# Reading a Nanobody Interface on a Bacterial UPF0033 Domain

## The surface under the binder

The target was a UPF0033 domain-containing protein from bacteria, and the binder was a nanobody. The surface it covered was mixed: a greasy patch of loop and helix, a run of basic side chains beside it, and a second helical stretch offering small residues and two rings. Structures and outcomes alike were computed, not measured: each verdict on binding rests on a model's judgement of the predicted interface.

Target sequence: MLLIYLYVKFYFDKVEFTIPSGLLALIRRVDKETGMADIKPDKVLDVRGLKCPMPLVKVRQSLRNMHSGEVLEIVADDITTKSTFAAYLKHSGDELLELDEAGEEIRYYIRKK

Starting nanobody sequence: QVQLVESGGGLVQAGGSLRLSCAASERADSIFVMGWFRQAPGKEREFVAAIYFKIDLTDYADSVKGRFTISRDNNKNTISLQMNSLKPEDTAVYYCAAILEDDDYDDDDQLLHWGQGTQVTVSS

Co-folded model of the target and the binder:
């Protein structure tokens, strides 16, 4: 497992191209198992099971109640959140730090501007 | 307090079309998102379509994608739902819903403002 992780990480760090979503999920899972915690969130919001518009509504509410520089972790399972959150962050100015897909879950790490 | 007034419901045969409208009492610049939900007999209320006023984005439930179109009317605080190729399973009470820019709730269940609903019945 570790040797596969190191090979895939080294290879994709050296080149720019589209990575299949399944392989990206595997890389991120191995990275979490072998490394230290990447980003420590200040607040966690779970929007799994929610459909448009509720995931974005709850993300907006959480970010409005946070201080500048704080990090929100969001756990989602609706694929439309990728485009919806991207559009909102462009408007709000908050920063997407990381997007992590594993199975049917999507994790976002957003820093409040 | 925002008020939402729906119109356009009715009875239509399968394959037909209807256009729903919803007017909000608030100014357009006070609205974050407006949209439609529906509730069929014996089922939970489900999302249909939404239009975000600030980010110029629309979204649809999979079951209506390609058949329904949500839009804002020239009045800016009115949305419409054009429903084409209607099926009997589209039969429901359709509720207009809104979230304002300055909405601040202590309770997650009170994030949406609701209209009274309009009945859509699609006969086979």

Binder residues are numbered sequentially along the chain, not by an antibody scheme. On the target, Cys52, Pro53, Met54, Leu56 and Val57 made up the greasy patch. Lys58, Arg60 and Arg64 supplied positive charge, with polar Gln61 among them. Thr80, Ser83, Thr84, Ala87, Tyr88 and His91 lined the other helical stretch.

The nanobody's Phe32 (CDR1) lay against Leu56, Arg60 and Tyr88. Framework Phe37 and Phe47 and CDR2 Tyr52 covered the Cys52–Pro53 region, while Ile55 and Leu57 in CDR2 faced the Thr84–His91 stretch. CDR3 ran along the basic side chains, and its Leu111 and Leu112 met Met54.

## The greasy patch and the start of CDR3

Given F32Y, A50P, Y52R and L100F, the first design was expected to fall far short of the parent sequence in binding the target. In the parent, Phe32 and Tyr52 both rested on Leu56, Ala50 just reached Cys52, and the backbone of Leu100 hydrogen-bonded to Arg60. The variant had no placement the model could trust, so its new contacts cannot be read. One plausible inference is that a charged arginine suited the greasy surface under Tyr52 poorly, but four changes came together and none can be singled out. The parent sequence stayed.

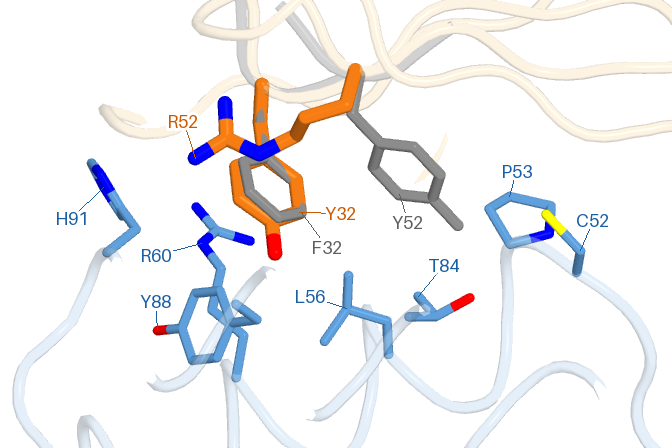
Close-up of Y52R and F32Y, laid onto the earlier design's pose, with old side chains gray, new ones orange and target residues including Cys52, Pro53, Leu56 and Arg60 blue. In every panel, a dashed line is a polar contact in that particular model; the text goes by what most predictions agree on, which may be fewer bonds.

Given E101D and D108N, the model would expect binding that was essentially unaltered. Both positions are in CDR3. The backbone of Glu101 had hydrogen-bonded to Arg60 and Arg64; Asp101 kept the Arg64 bond and formed a salt bridge with Arg60 instead. Asn108 lost the salt bridge that Asp108 had made with Lys58. Perhaps the acid gained at Arg60 offset the one lost at Lys58. The parent sequence was kept.

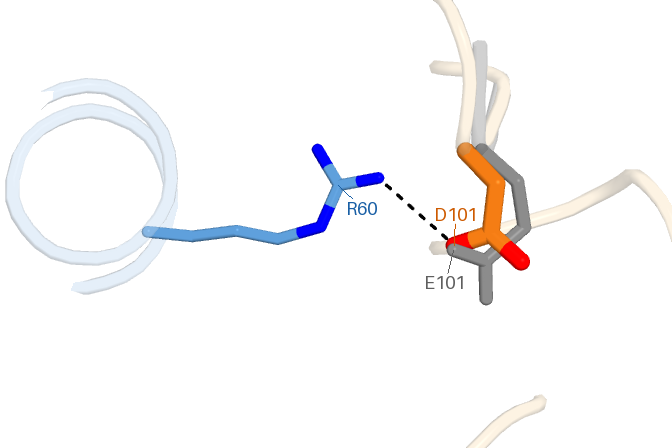
Close-up of E101D beside the target's Arg60.

Probably, I99E and D108N left the binder binding the target far more tightly. Ile99, early in CDR3, had packed against Val57. Glu99 held that contact and added a salt bridge with Arg60, a natural pairing of opposite charges. Asn108 again gave up the Lys58 salt bridge and only brushed Gln61, while Val33 in CDR1 picked up contact with Pro53. The new charge pairing is a reasonable explanation, although the two substitutions were not separated. Both were carried forward into a new parent sequence.

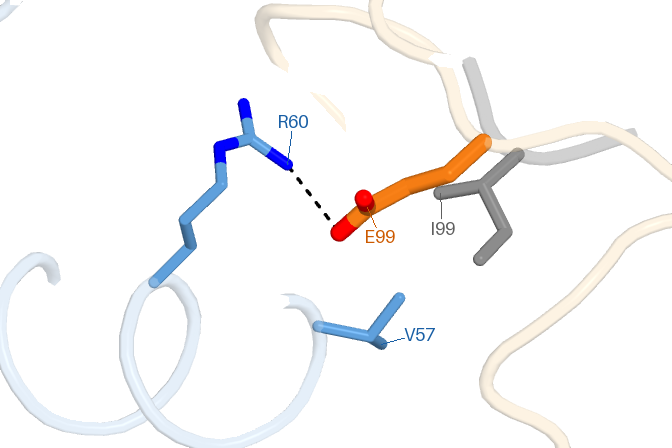
Close-up of I99E with the target's Val57 and Arg60.

Given Y52M and E101T, the next design was expected to fall far short of the parent sequence in binding the target. Tyr52 had covered Cys52, Pro53, Leu56 and Thr84. Glu101 had been busy as well, with backbone hydrogen bonds to Arg60 and Arg64, a salt bridge with Arg60 and a hydrogen bond to His91. No reliable pose emerged for the variant. Methionine is greasy but lacks tyrosine's ring, and threonine is short and uncharged, so either loss may have mattered. The parent sequence was unchanged.

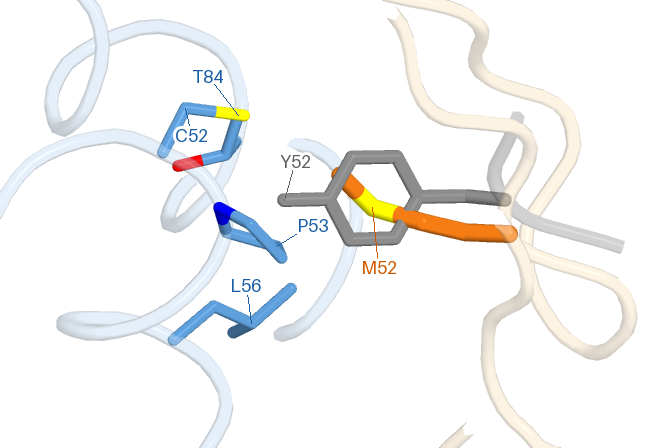
Close-up of Y52M with the target's Cys52, Pro53, Leu56 and Thr84.

## CDR2 over the small residues, and the middle of CDR3

Given L57Y, E99I, D106Y and L112A, the model would expect binding that was greatly diminished. In the parent, Leu57 lay on Ala87, Glu99 joined Val57 and Arg60, and Leu112 covered Met54; Asp106 had no steady partner. The model could not settle on a dependable arrangement for the variant. Removing the charge at 99 and shrinking the side chain at 112 would both be expected to cost contacts, but the design does not reveal which substitution did the harm. The parent sequence stayed in place.

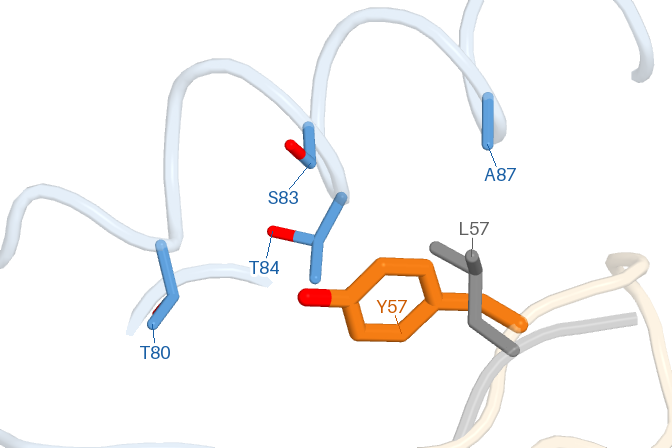
Close-up of L57Y with the target's Thr80, Ser83, Thr84 and Ala87.

Probably, K54L and Y105F left the binder binding the target less tightly. Leu54, in CDR2, still lay against His91, as Lys54 had. In CDR3, Tyr105 had packed on Gln61, whereas Phe105 hardly reached it. Phenylalanine lacks tyrosine's hydroxyl and so is less suited to a polar neighbor, which may account for part of the drop. Neither substitution was adopted.

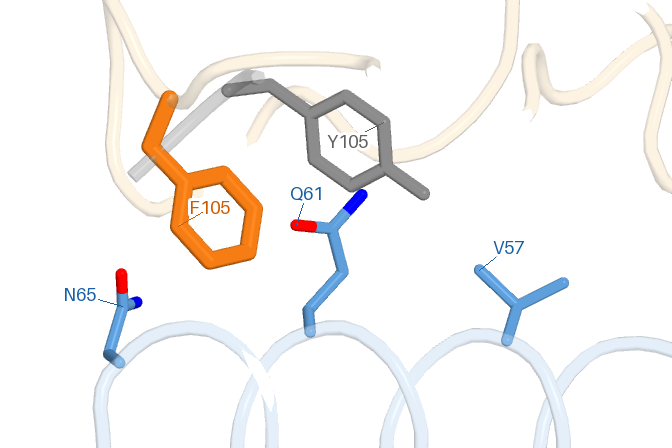
Close-up of Y105F with the target's Val57, Gln61 and Asn65.

Given D102V and D106N, the variant was expected to about equal the parent sequence in binding the target. Asp102 had made only a glancing contact with Arg64, and Val102 made none. Asp106 had touched nothing steadily, while the backbone of Asn106 hydrogen-bonded to Gln61. With so little at stake at either position, a small loss and a small gain may simply have canceled. The parent sequence was retained.

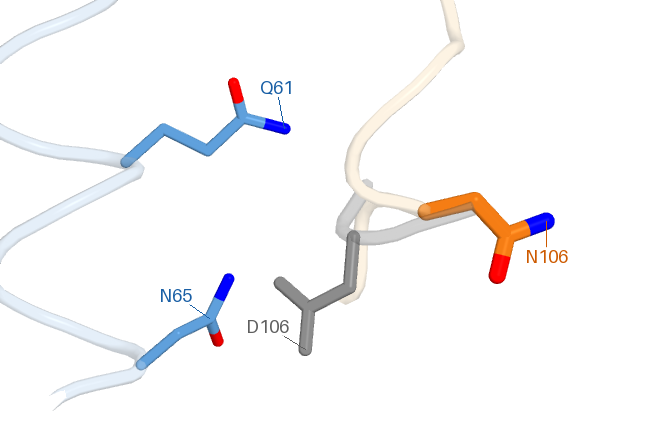
Close-up of D106N with the target's Gln61 and Asn65.

Given F32G and L57H, the model would expect binding that was much the same. This is instructive, because Phe32 had covered Leu56, Arg60 and Tyr88, and Gly32 only grazed Arg60. At 57, however, histidine kept Ala87, added Ser83 and Thr84, and hydrogen-bonded to Thr84. Nearby, Asp59 gained a hydrogen bond to Thr84, and Glu101 exchanged its backbone hydrogen bond to Arg60 for packing against it; Tyr52 lost Cys52. The polar gains around Thr84 may have paid for the lost ring. The parent sequence remained.

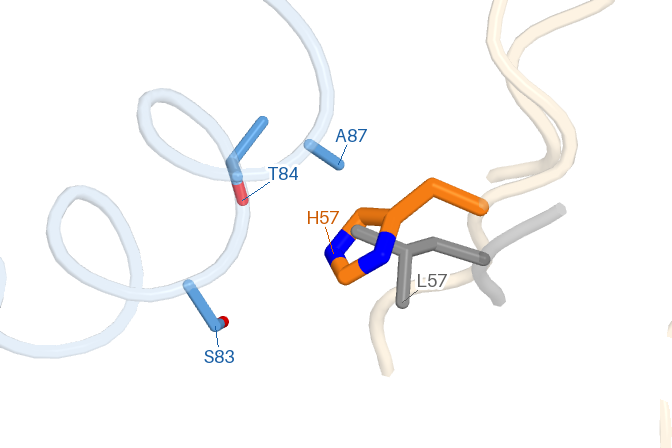
Close-up of L57H with the target's Ser83, Thr84 and Ala87.

Probably, F32E, I55F, D59M and D102E left the binder binding the target far less tightly. Phe32 had its usual three partners, Ile55 sat on Ala87, Tyr88 and His91, Asp59 touched Cys52, and Asp102 skimmed Arg64. The variant's pose was too uncertain to interpret. Four substitutions came together, and the contacts cannot say which was at fault. The parent sequence carried on.

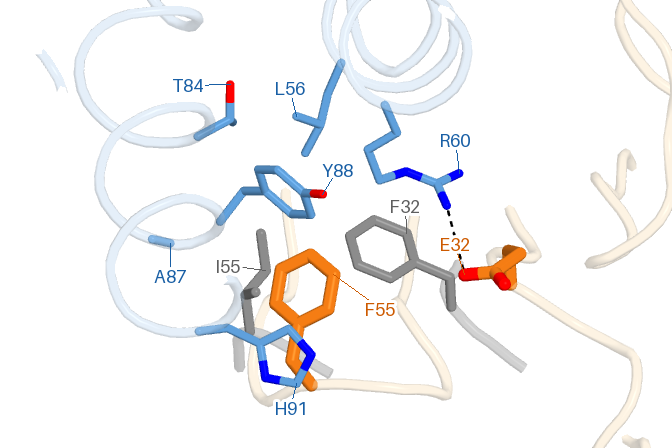
Close-up of I55F and F32E with target residues including Leu56, Arg60, Ala87, Tyr88 and His91.

## CDR3 along the basic side chains

Given E99I, N108D, D109N and L112A, the design was expected to fall short of the parent sequence in binding the target. Ile99 kept Val57 but lost the salt bridge with Arg60, and Ala112 no longer reached Met54. Asp108 did not recover its old partner Lys58, position 109 was idle before and after, and Leu111 lost its own contact with Lys58. The missing charge pairing and the smaller side chain at 112 are both likely contributors. The parent sequence held.

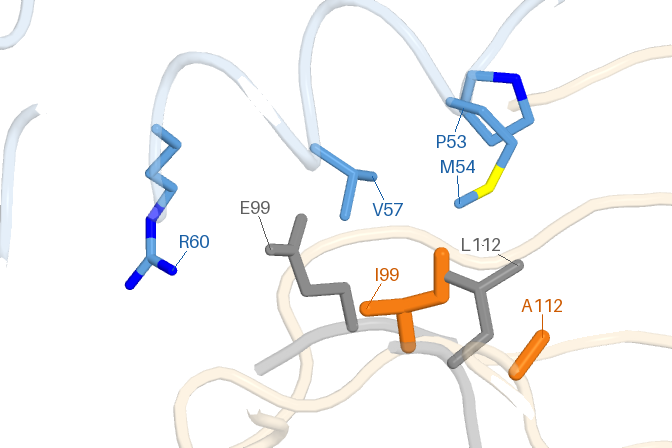
Close-up of E99I and L112A with the target's Pro53, Met54, Val57 and Arg60.

Given F32I and D103Y, the model would expect binding that was greatly diminished. Phe32 had covered Leu56, Arg60 and Tyr88, and the backbone of Asp103 had hydrogen-bonded to Arg64. The model offered no trustworthy pose for the variant. Swapping an acid for a neutral ring beside a basic arginine may have hurt, but F32I changed at the same time. The parent sequence was not replaced.

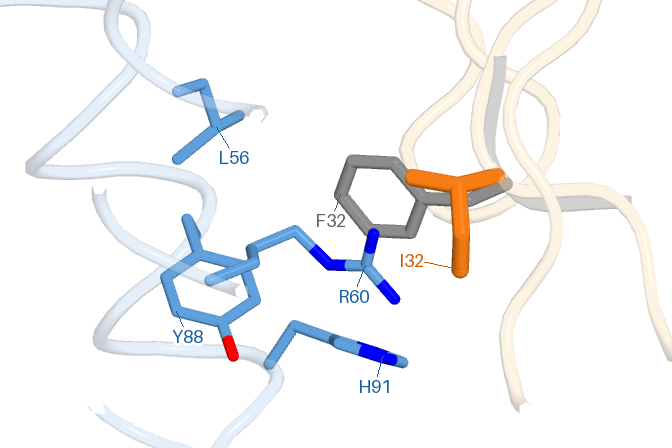
Close-up of F32I, laid onto the earlier design's pose, with the target's Leu56, Arg60, Tyr88 and His91.

Probably, V33I and D102Q left the binder binding the target about as tightly. Ile33 rested on Pro53 just as Val33 had, and Gln102 met Arg64 as lightly as Asp102 had. These were like-for-like exchanges in contact terms: one greasy side chain for another, and one marginal polar contact for another. The parent sequence stayed the reference.

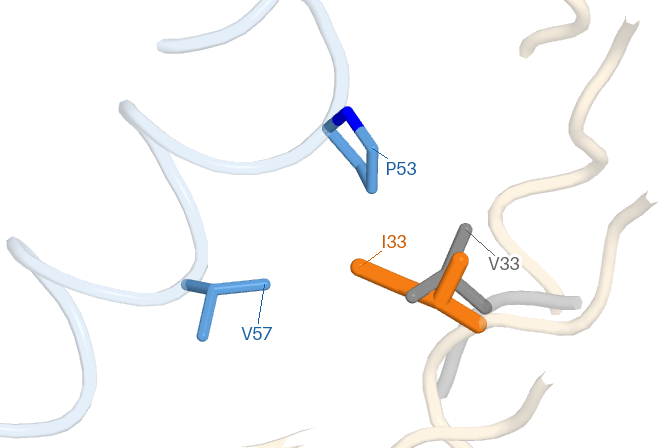
Close-up of V33I with the target's Pro53 and Val57.

Given D102P and D106S, the variant was expected to fall far short of the parent sequence in binding the target. Neither aspartate had contributed much: Asp102 barely met Arg64, and Asp106 had no steady contact. The lost contacts therefore do not explain the size of the drop, and the variant had no confident placement to examine. Proline restricts the backbone, so it may have disturbed the shape of CDR3. The parent sequence was kept.

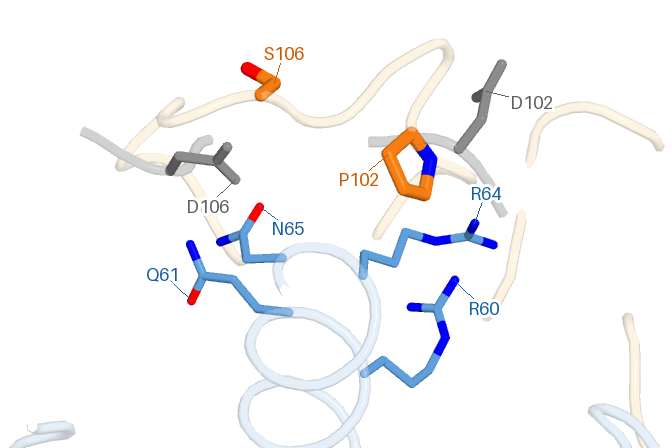
Close-up of D102P and D106S with the target's Arg60, Gln61, Arg64 and Asn65.

Given D103F and Y105W, the model would expect binding that was diminished. Phe103 packed on Gln61 and Arg64 in place of Asp103's backbone hydrogen bond to Arg64, and Trp105 moved from Gln61 to Arg64. Two larger greasy side chains thus gathered around a charged, polar part of the target, which may be a poorer match than the original polar groups. The parent sequence survived this comparison.

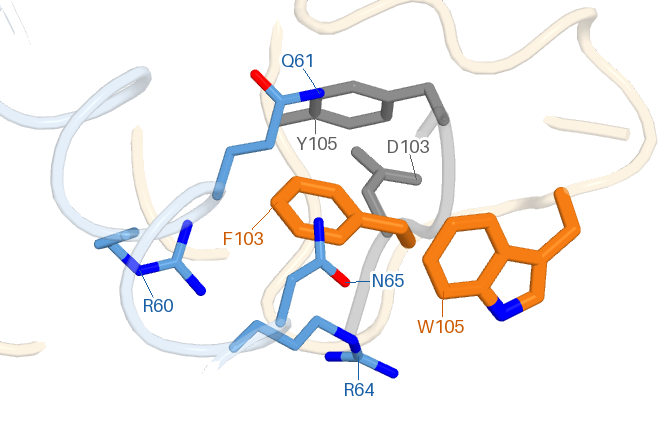
Close-up of Y105W and D103F, with the old binder laid onto the new pose, beside the target's Arg60, Gln61, Arg64 and Asn65.

## CDR2 and CDR3 side by side

Probably, D59N and D107G left the binder binding the target more tightly. Asn59, in CDR2, kept the contact with Cys52, and position 107 in CDR3 had no steady contact either way. The listed contacts do not explain the gain. Both substitutions entered the new parent sequence.

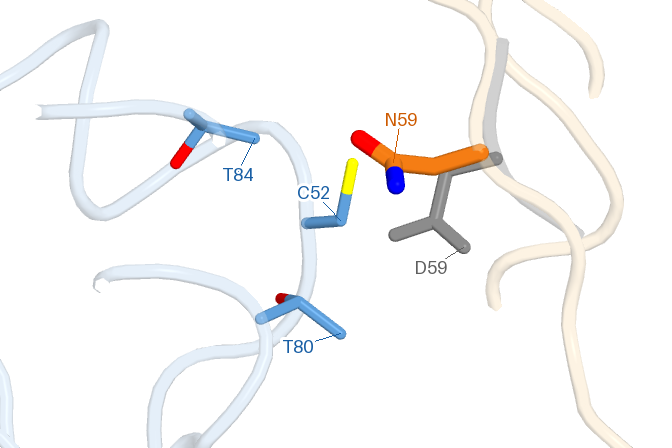
Close-up of D59N with the target's Cys52, Thr80 and Thr84.

Given L57I and T58I, the variant was expected to surpass the parent sequence in binding the target. In CDR2, Ile57 packed on Ala87 where Leu57 had packed on Thr84, and position 58 had no steady target contact before or after. Elsewhere, Leu112 gained Pro53, while Tyr105 lost a backbone hydrogen bond to Gln61. A greasy side chain against Ala87 is a sensible match, though the shift is modest and the gain cannot be assigned to one substitution. Both were carried forward.

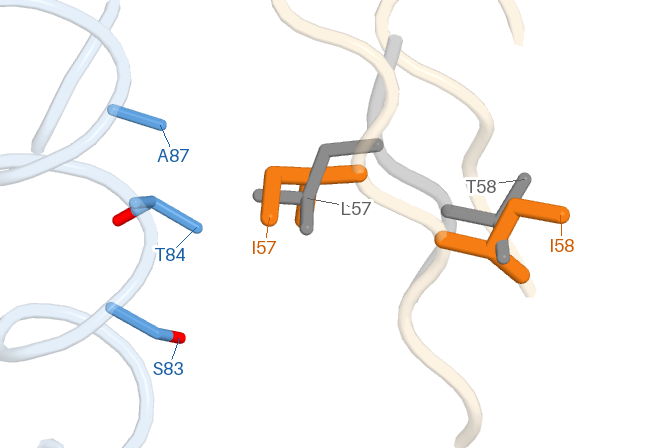
Close-up of L57I and T58I with the target's Ser83, Thr84 and Ala87.

Given E99N, E101W, D109N and Q110D, the model would expect binding that was improved. Asn99 kept Val57 and replaced the salt bridge to Arg60 with a hydrogen bond. Trp101 retained the backbone hydrogen bonds to Arg60 and Arg64 and spread its side chain over Arg60, Tyr88 and His91. Positions 109 and 110 touched nothing steadily. Phe32 gained Val57, Lys54 gained His91, and the backbone of Leu100 gained Arg60, while Leu112 lost Pro53. Tryptophan's broad aromatic surface probably helped, but four substitutions arrived together. All four joined the parent sequence.

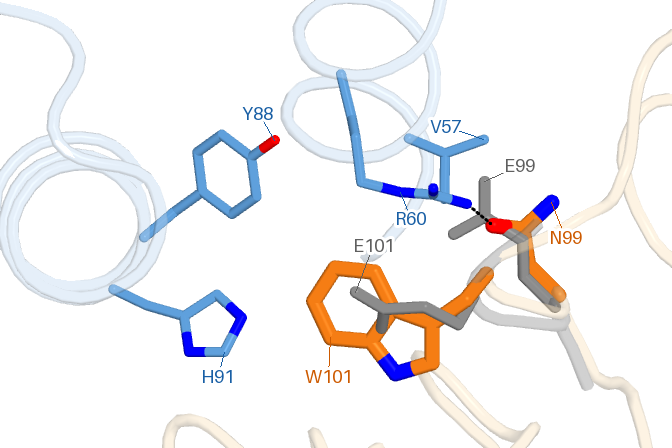
Close-up of E101W and E99N with the target's Val57, Arg60, Tyr88 and His91.

## The assembled interface

That last design was the overall best, predicted to bind far better than the starting nanobody, with a confidently modelled interface.

Final nanobody sequence: QVQLVESGGGLVQAGGSLRLSCAASERADSIFVMGWFRQAPGKEREFVAAIYFKIDIINYADSVKGRFTISRDNNKNTISLQMNSLKPEDTAVYYCAANLWDDDYDGNNDLLHWGQGTQVTVSS

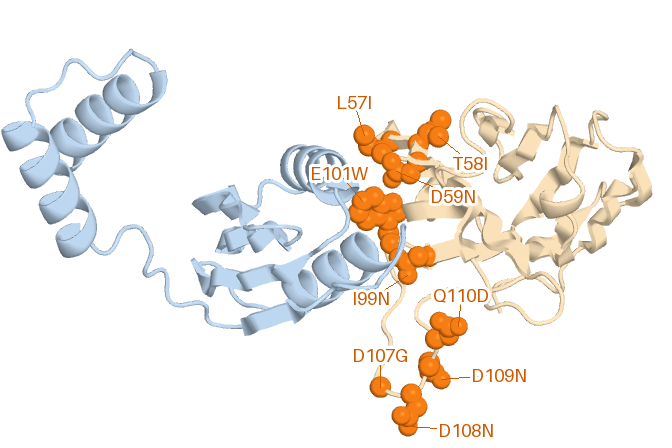
The whole final complex, with the target pale blue, the binder pale orange and the side chains that differ from the start shown as orange spheres.

## What this target wants from a binder

The predictions favor a greasy, partly aromatic center. Tyr52 should stay: both replacements, arginine and methionine, appeared in designs that fell far behind, though always with other changes. Phe37 and Phe47 cover Cys52 or Pro53 and were never varied, so their importance is inferred from contact alone. Phe32 makes wide contact, but glycine there held even alongside L57H, so it is useful, not proven essential.

Over Ala87 and its neighbors, position 57 favors a compact greasy side chain such as isoleucine; histidine was tolerated, while tyrosine appeared only in a failing group. Ile55 is best left alone, since its one replacement also came in a failing group.

Near Arg60, position 99 favors a polar side chain that also reaches Val57. Glutamate and asparagine both featured in gains, and returning to isoleucine coincided with losses. Position 101 accepts an acid or, in the best design, a tryptophan; threonine came with a collapse. Asp103 and Tyr105 are worth keeping beside Arg64 and Gln61, as every design that changed them lost ground. Leu112 should stay large enough to reach Met54.

Some positions are forgiving. Position 102 took valine or glutamine without much effect, but proline there is a risk. The salt bridge from Asp108 to Lys58 appears dispensable. Above all, the predictions advise against stripping away the center's aromatic cover or the polar partners of Arg60. Where substitutions were tested only in groups, these lessons remain hypotheses to be tried one change at a time.